Binder design against the bacterial protein RGI00528

A phenylalanine on one of the target's helices stands in the middle of this site, where all three helices of the starting 87-residue minibinder meet it. The target is a protein encoded by uncultured bacterium extrachromosomal DNA RGI00528. All structures and binding outcomes here are computed predictions, with no assay behind them.

Target sequence: MKMEFIFDEEKLKQEGYTADACLNVIRKHFAKFNSPTIRETRQGFFEGAENDRGAFGSTTFLPHTKWFLKVIKEWYWYVDEGDGEGEQKEDGLKAFYEVKTGVY

Starting binder: MKKEKFLKMQLDFARYGIEQLTKQIEKLEKELKKAKGKKKEKIEKEIEKKEDIIDILIELLKAAGSFDKKFQEYEDKLGEALFDPKN

Modelled complex:
Amino acid sequence: MKMEFIFDEEKLKQEGYTADACLNVIRKHFAKFNSPTIRETRQGFFEGAENDRGAFGSTTFLPHTKWFLKVIKEWYWYVDEGDGEGEQKEDGLKAFYEVKTGVY
Amino acid sequence: MKKEKFLKMQLDFARYGIEQLTKQIEKLEKELKKAKGKKKEKIEKEIEKKEDIIDILIELLKAAGSFDKKFQEYEDKLGEALFDPKN
């Protein structure tokens, strides 16, 4: 499983943050959950094994922080569900807003 | 389908997080028996923080069938507990 965070530089400045400071919160969190196979292969791009899905699942609570939605521009996760479709790129923000605002 | 995956990932983490935090607490409790002074106090605070998160995860799992205001309250608590920049 893979995950990508792209922050909005203008919104970061407005909030008094940097992209690296926001990523450090995420990096620190992954370290706390003892997920040694999750690696940041480039800035804001995390790669893990199939058994890291639980640890990556914690990021679904990022939109419930007081800061994440204020500064995030794009958020993708790359998931292979084992359904024969292979790894699929999914829009994390779109998925979150569909859960919170959609009549299902 | 994306919405179902988002919610499934939340619940998958809740089960995983309870398991991992429980293992971490067991390890910290063994260290606590040997600790003194400021190190003991630090370990006690870390255990309490992890226990608080486990309690929220348990309540989240109980509320998962309803997806109501209570579920959202636990989501908000988890976001802050897991990803507060001050922590």

That phenylalanine is target F61. Mutations are always in the binder, and the residues they are said to contact are the target's. Each variant is built on the running best and compared with it.

Variant 1. K3→N and F6→T both lie in helix 1. K3 touches target V99 and Y104, while F6 nestles among T60, W75, W77, A95, F96 and V99. Once they are introduced, the predicted interaction weakens. N3 gains a hydrogen bond to target E98, but T6 reaches only T60. Emptying a largely hydrophobic pocket probably costs more than that bond returns.

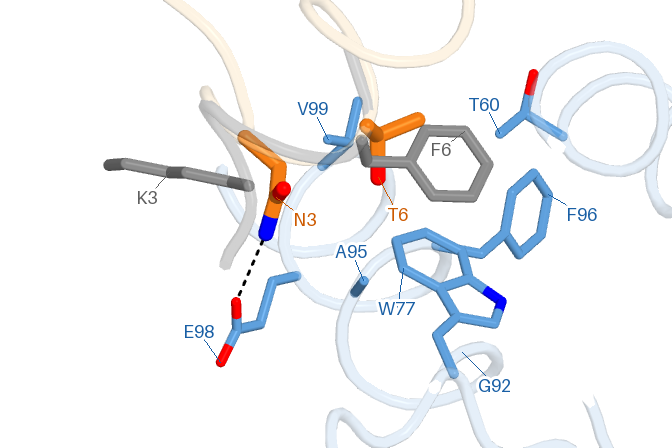
F6→T and K3→N near target T60, W77, F96, E98 and V99, with old side chains gray, new ones orange and target residues blue. These views use one predicted model apiece and draw its polar contacts as dashes; the description keeps to bonds found in a majority of the models.

Variant 2. M9→F replaces a helix 1 methionine that touches target M1, G57, T60 and W77. The expectation is that it strengthens binding, and it is carried forward. F9 gives up T60 but adds R53 and V79, and the binder's own M1 settles against target W77 and E90. A flat, rigid ring seems to fill this hollow better than a flexible chain.

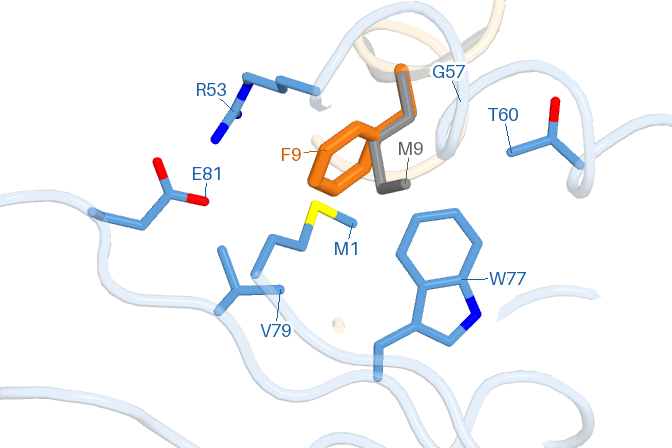
M9→F among target M1, R53, G57, W77 and V79.

Variant 3. K3→I and K8→Q remove two helix 1 lysines, the first against target V99 and the second near the like-charged R53. The predicted effect is unfavorable. I3 touches E98 and V99, Q8 only grazes R53, and binder F9 loses G57. Relieving a repulsion would ordinarily help, so the contacts offer no clear explanation.

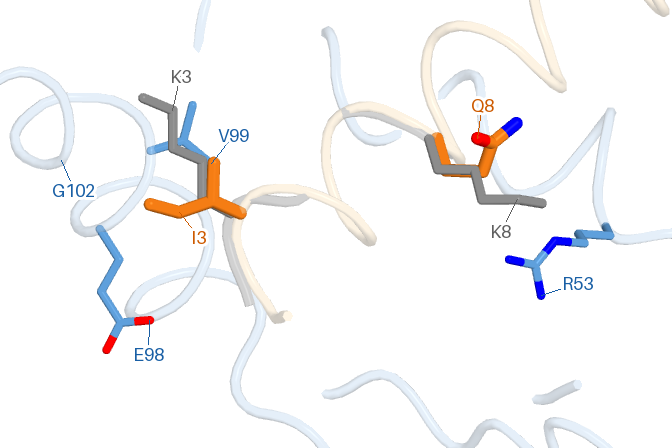
K3→I and K8→Q beside target R53, E98 and V99.

Variant 4. G79→W enlarges a helix 3 glycine that skims target F61, H64 and T65. F83→L shrinks a loop residue surrounded by V25, H29, S58, F61, L62 and T65, whose backbone hydrogen-bonds to W67. Our model estimates that the pair greatly diminishes binding. W79 meets H64 and T65, but L83 keeps only H29. The vacated pocket is a likely cause, and the bulky tryptophan may also push the loop away.

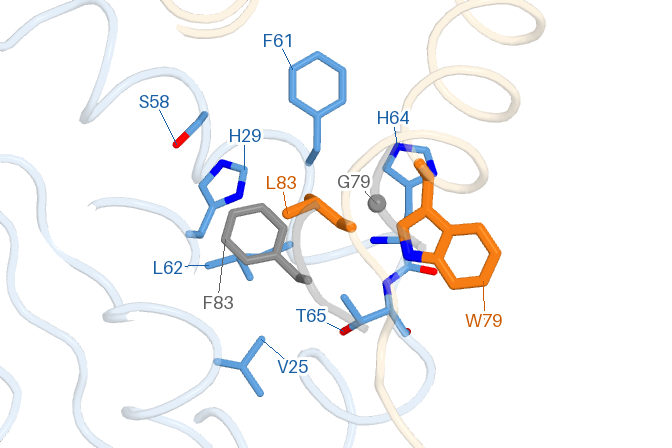
F83→L and G79→W near target V25, H29, F61, H64 and T65.

Variant 5. This combines M1→W, F9→L, Y16→N and E75→S. Binder M1 touches target W77, E90 and A95, and F9 fills its hollow. Y16 lies over F33, G54 and A55, and E75 in helix 3 hydrogen-bonds to H64. The set is predicted to be detrimental to binding. W1 keeps the same partners, but L9 retains only R53 and W77, N16 loses touch with the target, and S75 lacks the hydrogen bond. The two lost rings are plausible causes, though neither is isolated.

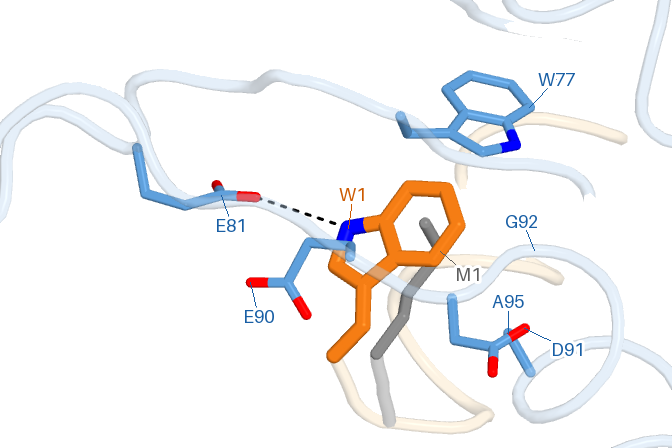
M1→W beside target W77, E90 and A95.

Variant 6. F6→I, F13→S, L21→M and F83→L come together. F6 and F83 occupy their pockets, F13 in helix 1 covers target F33, G54, G57, S58 and F61, and L21 touches F33. This binder is expected to bind far less avidly than the running best. M21 keeps F33, but I6 holds only A95 and V99, and L83 loses V25, S58 and T65. New hydrogen bonds from S13 to the target backbone apparently cannot make up for three missing rings.

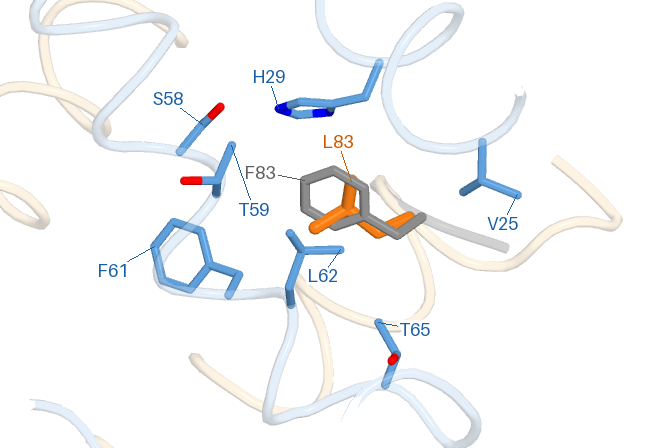
F83→L among target V25, H29, S58, F61, L62 and T65.

Variant 7. M1→L and F6→V alter the N-terminal residue, which rests against target W77, E90 and A95, and the ring beside W75 and F96. With both in place, the modelled interaction weakens. L1 loses W77 and a backbone hydrogen bond to E90, and V6 touches only V99. Valine is hydrophobic but probably too short to reach the target's aromatics.

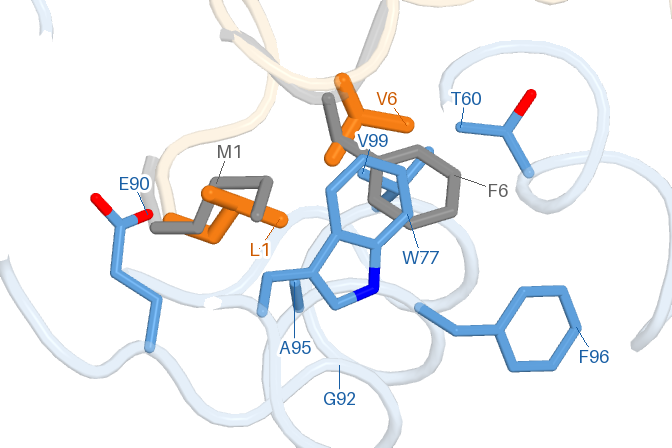
M1→L and F6→V near target W77, E90, F96 and V99.

Variant 8. K5→L, F9→W, F13→Y and Q20→L all fall in helix 1. K5 forms salt bridges with target E81 and E90, F9 sits by W77, F13 covers G57 and S58, and Q20 touches F33. The forecast is weaker binding. W9 hydrogen-bonds to E81, and Y13 and L20 keep most or all of their partners, but both salt bridges vanish and binder Y16 leaves F33. Those losses may outweigh anything the larger rings add.

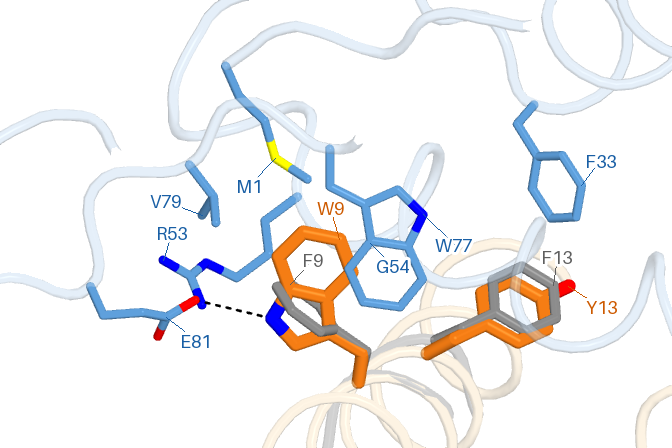
F9→W and F13→Y near target F33, R53, G54, W77 and E81.

Variant 9. F13→Y is now made alone, adding a hydroxyl to the ring that covers target F33, G54, G57, S58 and F61. The computed effect on binding is unfavorable. Y13 touches the same residues, so the contacts do not account for it. In this background the hydroxyl may be partly buried without a partner.

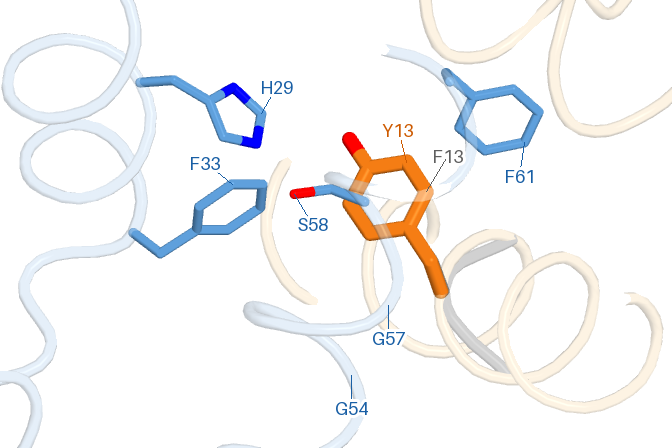
F13→Y against target F33, G54, G57, S58 and F61.

Variant 10. K5→R changes the lysine paired with target E81 and E90, and L78→F enlarges a helix 3 leucine against F61. The model estimates a large drop in binding. R5 keeps both salt bridges and F78 still meets F61, while binder F9 loses G57. So small a shift hardly explains the result, although crowding by F78 is one possibility.

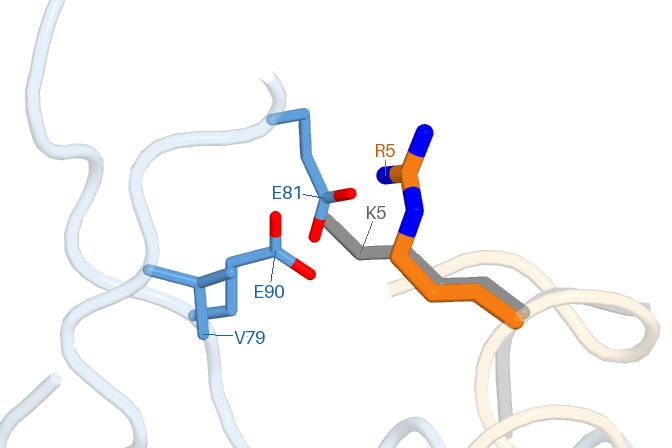
K5→R beside target V79, E81 and E90.

Variant 11. K69→P changes a loop residue with no lasting target contact. E75→Q neutralizes the glutamate that lies against target F61 and hydrogen-bonds to H64. The pair is predicted to be beneficial for binding, and both mutations are kept. Q75 touches the same residues without the hydrogen bond, and binder Q10 gains hydrogen bonds to the side chain and backbone of target T60. Proline may stiffen the loop, or a neutral amide may suit F61 better.

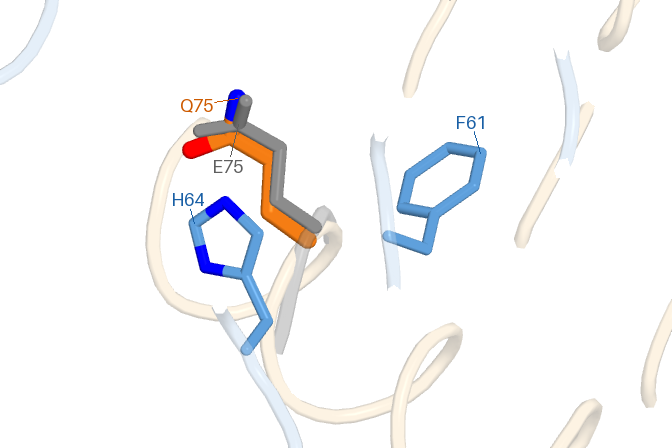
E75→Q beside target F61 and H64.

Variant 12. F9→T, F13→V, L21→Y and L82→T are made together. F9 and F13 span the surface from target W77 to F33, L21 touches F33, and L82 in helix 3 meets H29, F33 and F61. The prediction is that this binder binds less avidly than the running best. Y21 keeps F33, but T9 reaches only G57 and T60, V13 only G57 and S58, and T82 only H29. These short side chains probably leave the target's aromatics poorly covered.

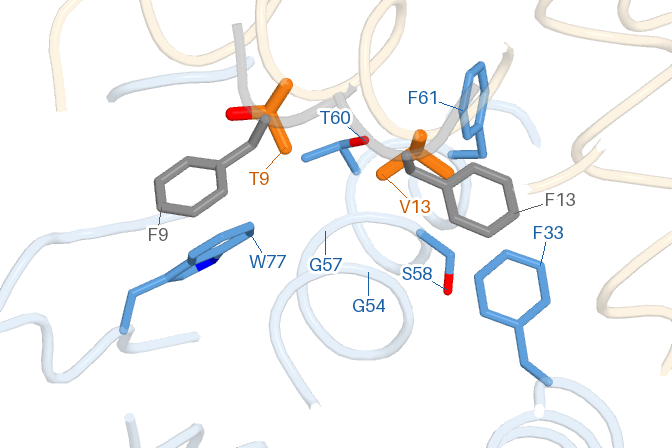
F13→V and F9→T near target F33, G57, S58, T60 and W77.

Variant 13. E4→P changes a helix 1 residue with no regular target contact, and D76→N changes the helix 3 aspartate that hydrogen-bonds to target H64. Once both are introduced, the predicted interaction weakens sharply. P4 meets V99 and Y104, but binder M1 leaves W77 and E90, and N76 merely brushes H64. Proline may distort the start of the helix, and the lost charge may matter too.

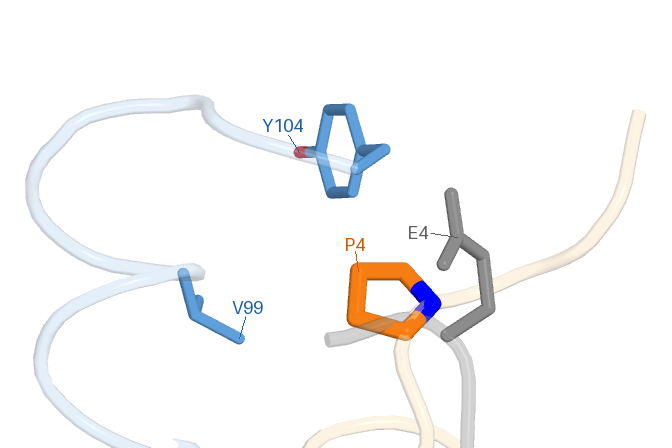
E4→P beside target V99 and Y104.

Variant 14. F6→I and D76→N pair the ring beside target W75 and F96 with the aspartate at H64. The expected result is much weaker binding. I6 keeps T60, A95 and V99 but loses both aromatic partners. N76 retains the hydrogen bond this time, so if that mutation contributes, the missing negative charge is a likelier reason than the bond itself.

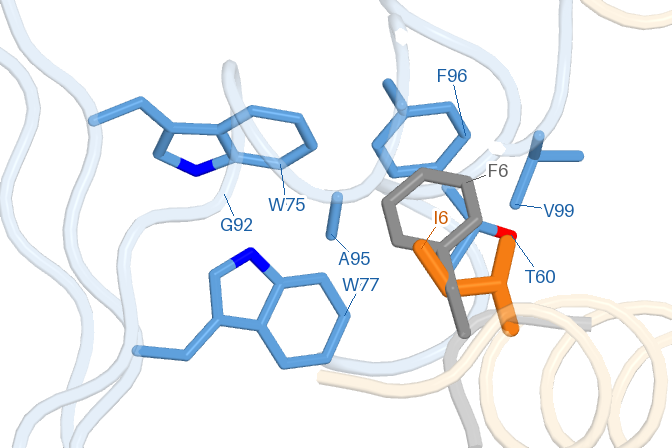
F6→I among target T60, W75, A95, F96 and V99.

Variant 15. F67→R replaces a loop phenylalanine that makes no stable contact with the target. The predicted effect is essentially nil, and the running best stands. R67 also stays clear of the target, which probably explains why such a large chemical change is tolerated.

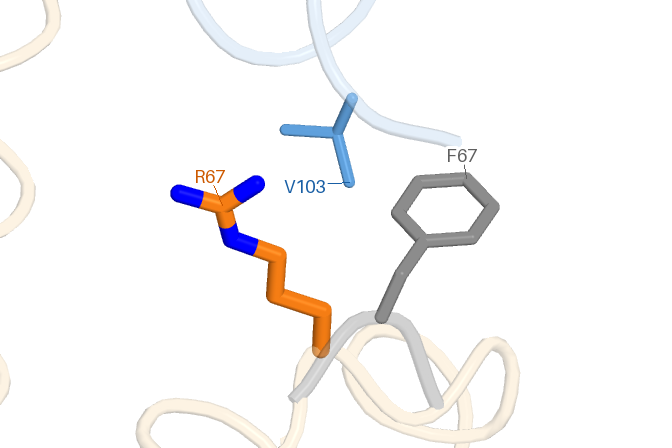
F67→R with target V103.

Variant 16. This combines F13→Y, K36→S in a loop, K50→R in helix 2 and Q72→E in helix 3. F13 covers target F33, G57, S58 and F61, while the other three have no consistent contacts. Our model estimates that the set boosts binding, and all four are carried forward. R50 lies against F33 and hydrogen-bonds to the backbone of K32, with which binder E46 now forms a salt bridge. Y13 trades F33 for G54, S36 stays away, and E72 grazes H64 and K100. Since F13→Y alone was unfavorable earlier, the new helix 2 contacts are the more plausible source of the gain.

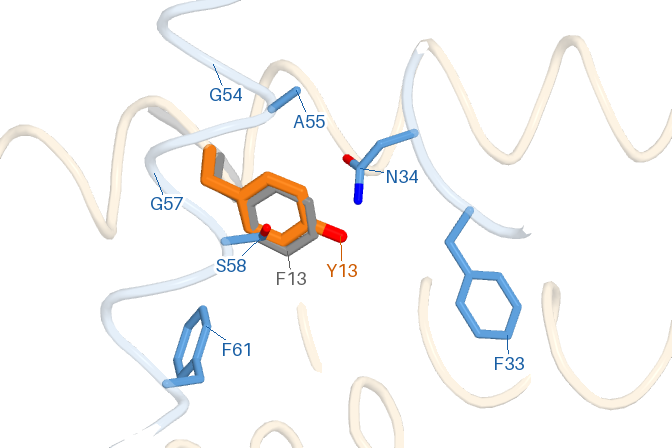
F13→Y near target F33, G54, G57, S58 and F61.

Variant 17. K5→F, A81→F, L82→V and N87→Q affect both ends of the binder. K5 bridges target E81 and E90, A81 skims F33, L82 meets H29 and F61, and N87 touches F33. Together they are predicted to be strongly detrimental. F5 trades the salt bridges for contact with W77 and V79, F81 finds no partner, V82 loses F61, and Q87 leaves F33. Lost charge pairing and looser packing around F33 and F61 may both contribute.

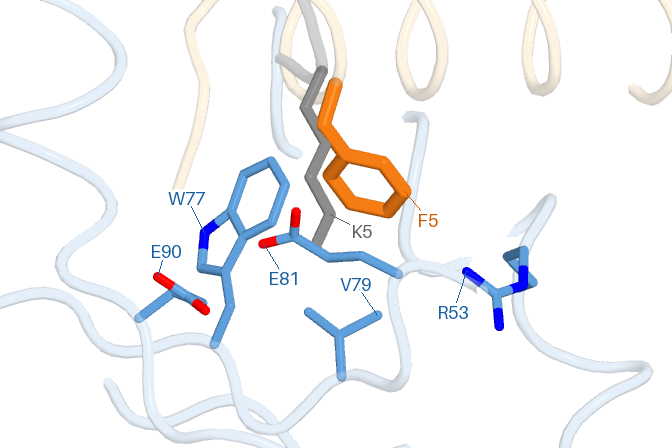
K5→F among target W77, V79, E81 and E90.

Variant 18. K5→N, Q24→V, D76→T and N87→D alter four polar residues. K5 pairs with target E81 and E90, Q24 in helix 1 hydrogen-bonds to the backbone of F33, D76 bonds to H64, and N87 touches F33. This binder is predicted to bind far less avidly than the running best. N5 disengages, V24 touches F33 and N34 without a hydrogen bond, and T76 scarcely reaches H64. A new backbone bond from D87 to K28 seems too little to replace three polar anchors.

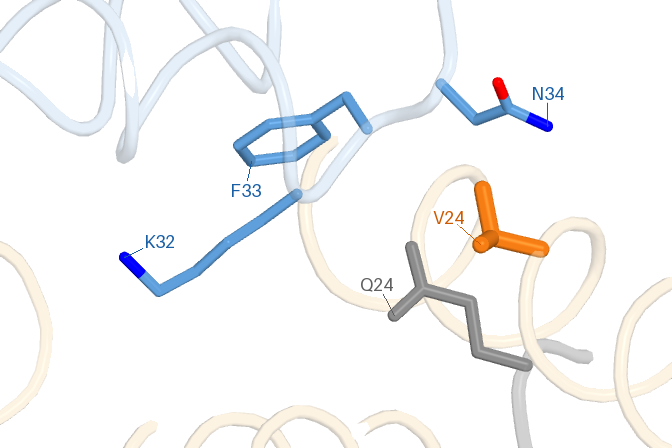
Q24→V beside target K32, F33 and N34.

The overall best is variant 16, which carries M9→F, F13→Y, K36→S, K50→R, K69→P, Q72→E and E75→Q. It is predicted to bind far better than the starting design, and its interface is modelled with confidence.

Final binder: MKKEKFLKFQLDYARYGIEQLTKQIEKLEKELKKASGKKKEKIEKEIEKREDIIDILIELLKAAGSFDPKFEEYQDKLGEALFDPKN

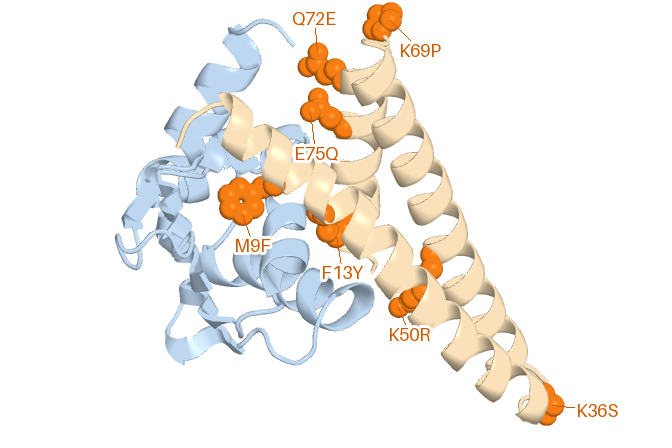
The final complex, with the target pale blue, the binder pale orange and side chains that differ from the start as orange spheres.

For this target, the predictions favor a row of aromatic rings on the binder. Phenylalanine suits position 6 against target W75 and F96, position 9 against R53, W77 and V79, and position 83 among V25, H29 and L62. Of these, only the gain at position 9 is isolated by a single mutation. Position 13 appears to need a ring over G57, S58 and F61, with no evidence that tyrosine improves on phenylalanine. Binder L78 and L82 add aliphatic packing around target F61.

Around that core, the favored designs keep binder K5 between target E81 and E90, and D76 at target H64. The best also places binder Q10 at target T60, and binder Q24, E46 and R50 by target K32 and F33. The predictions argue against shrinking the rings, even to other hydrophobic residues, and against giving up the charges at 5 and 76. Extra bulk at 78 or 79 and proline at 4 also appear only in much weaker predicted binders, though always alongside other mutations.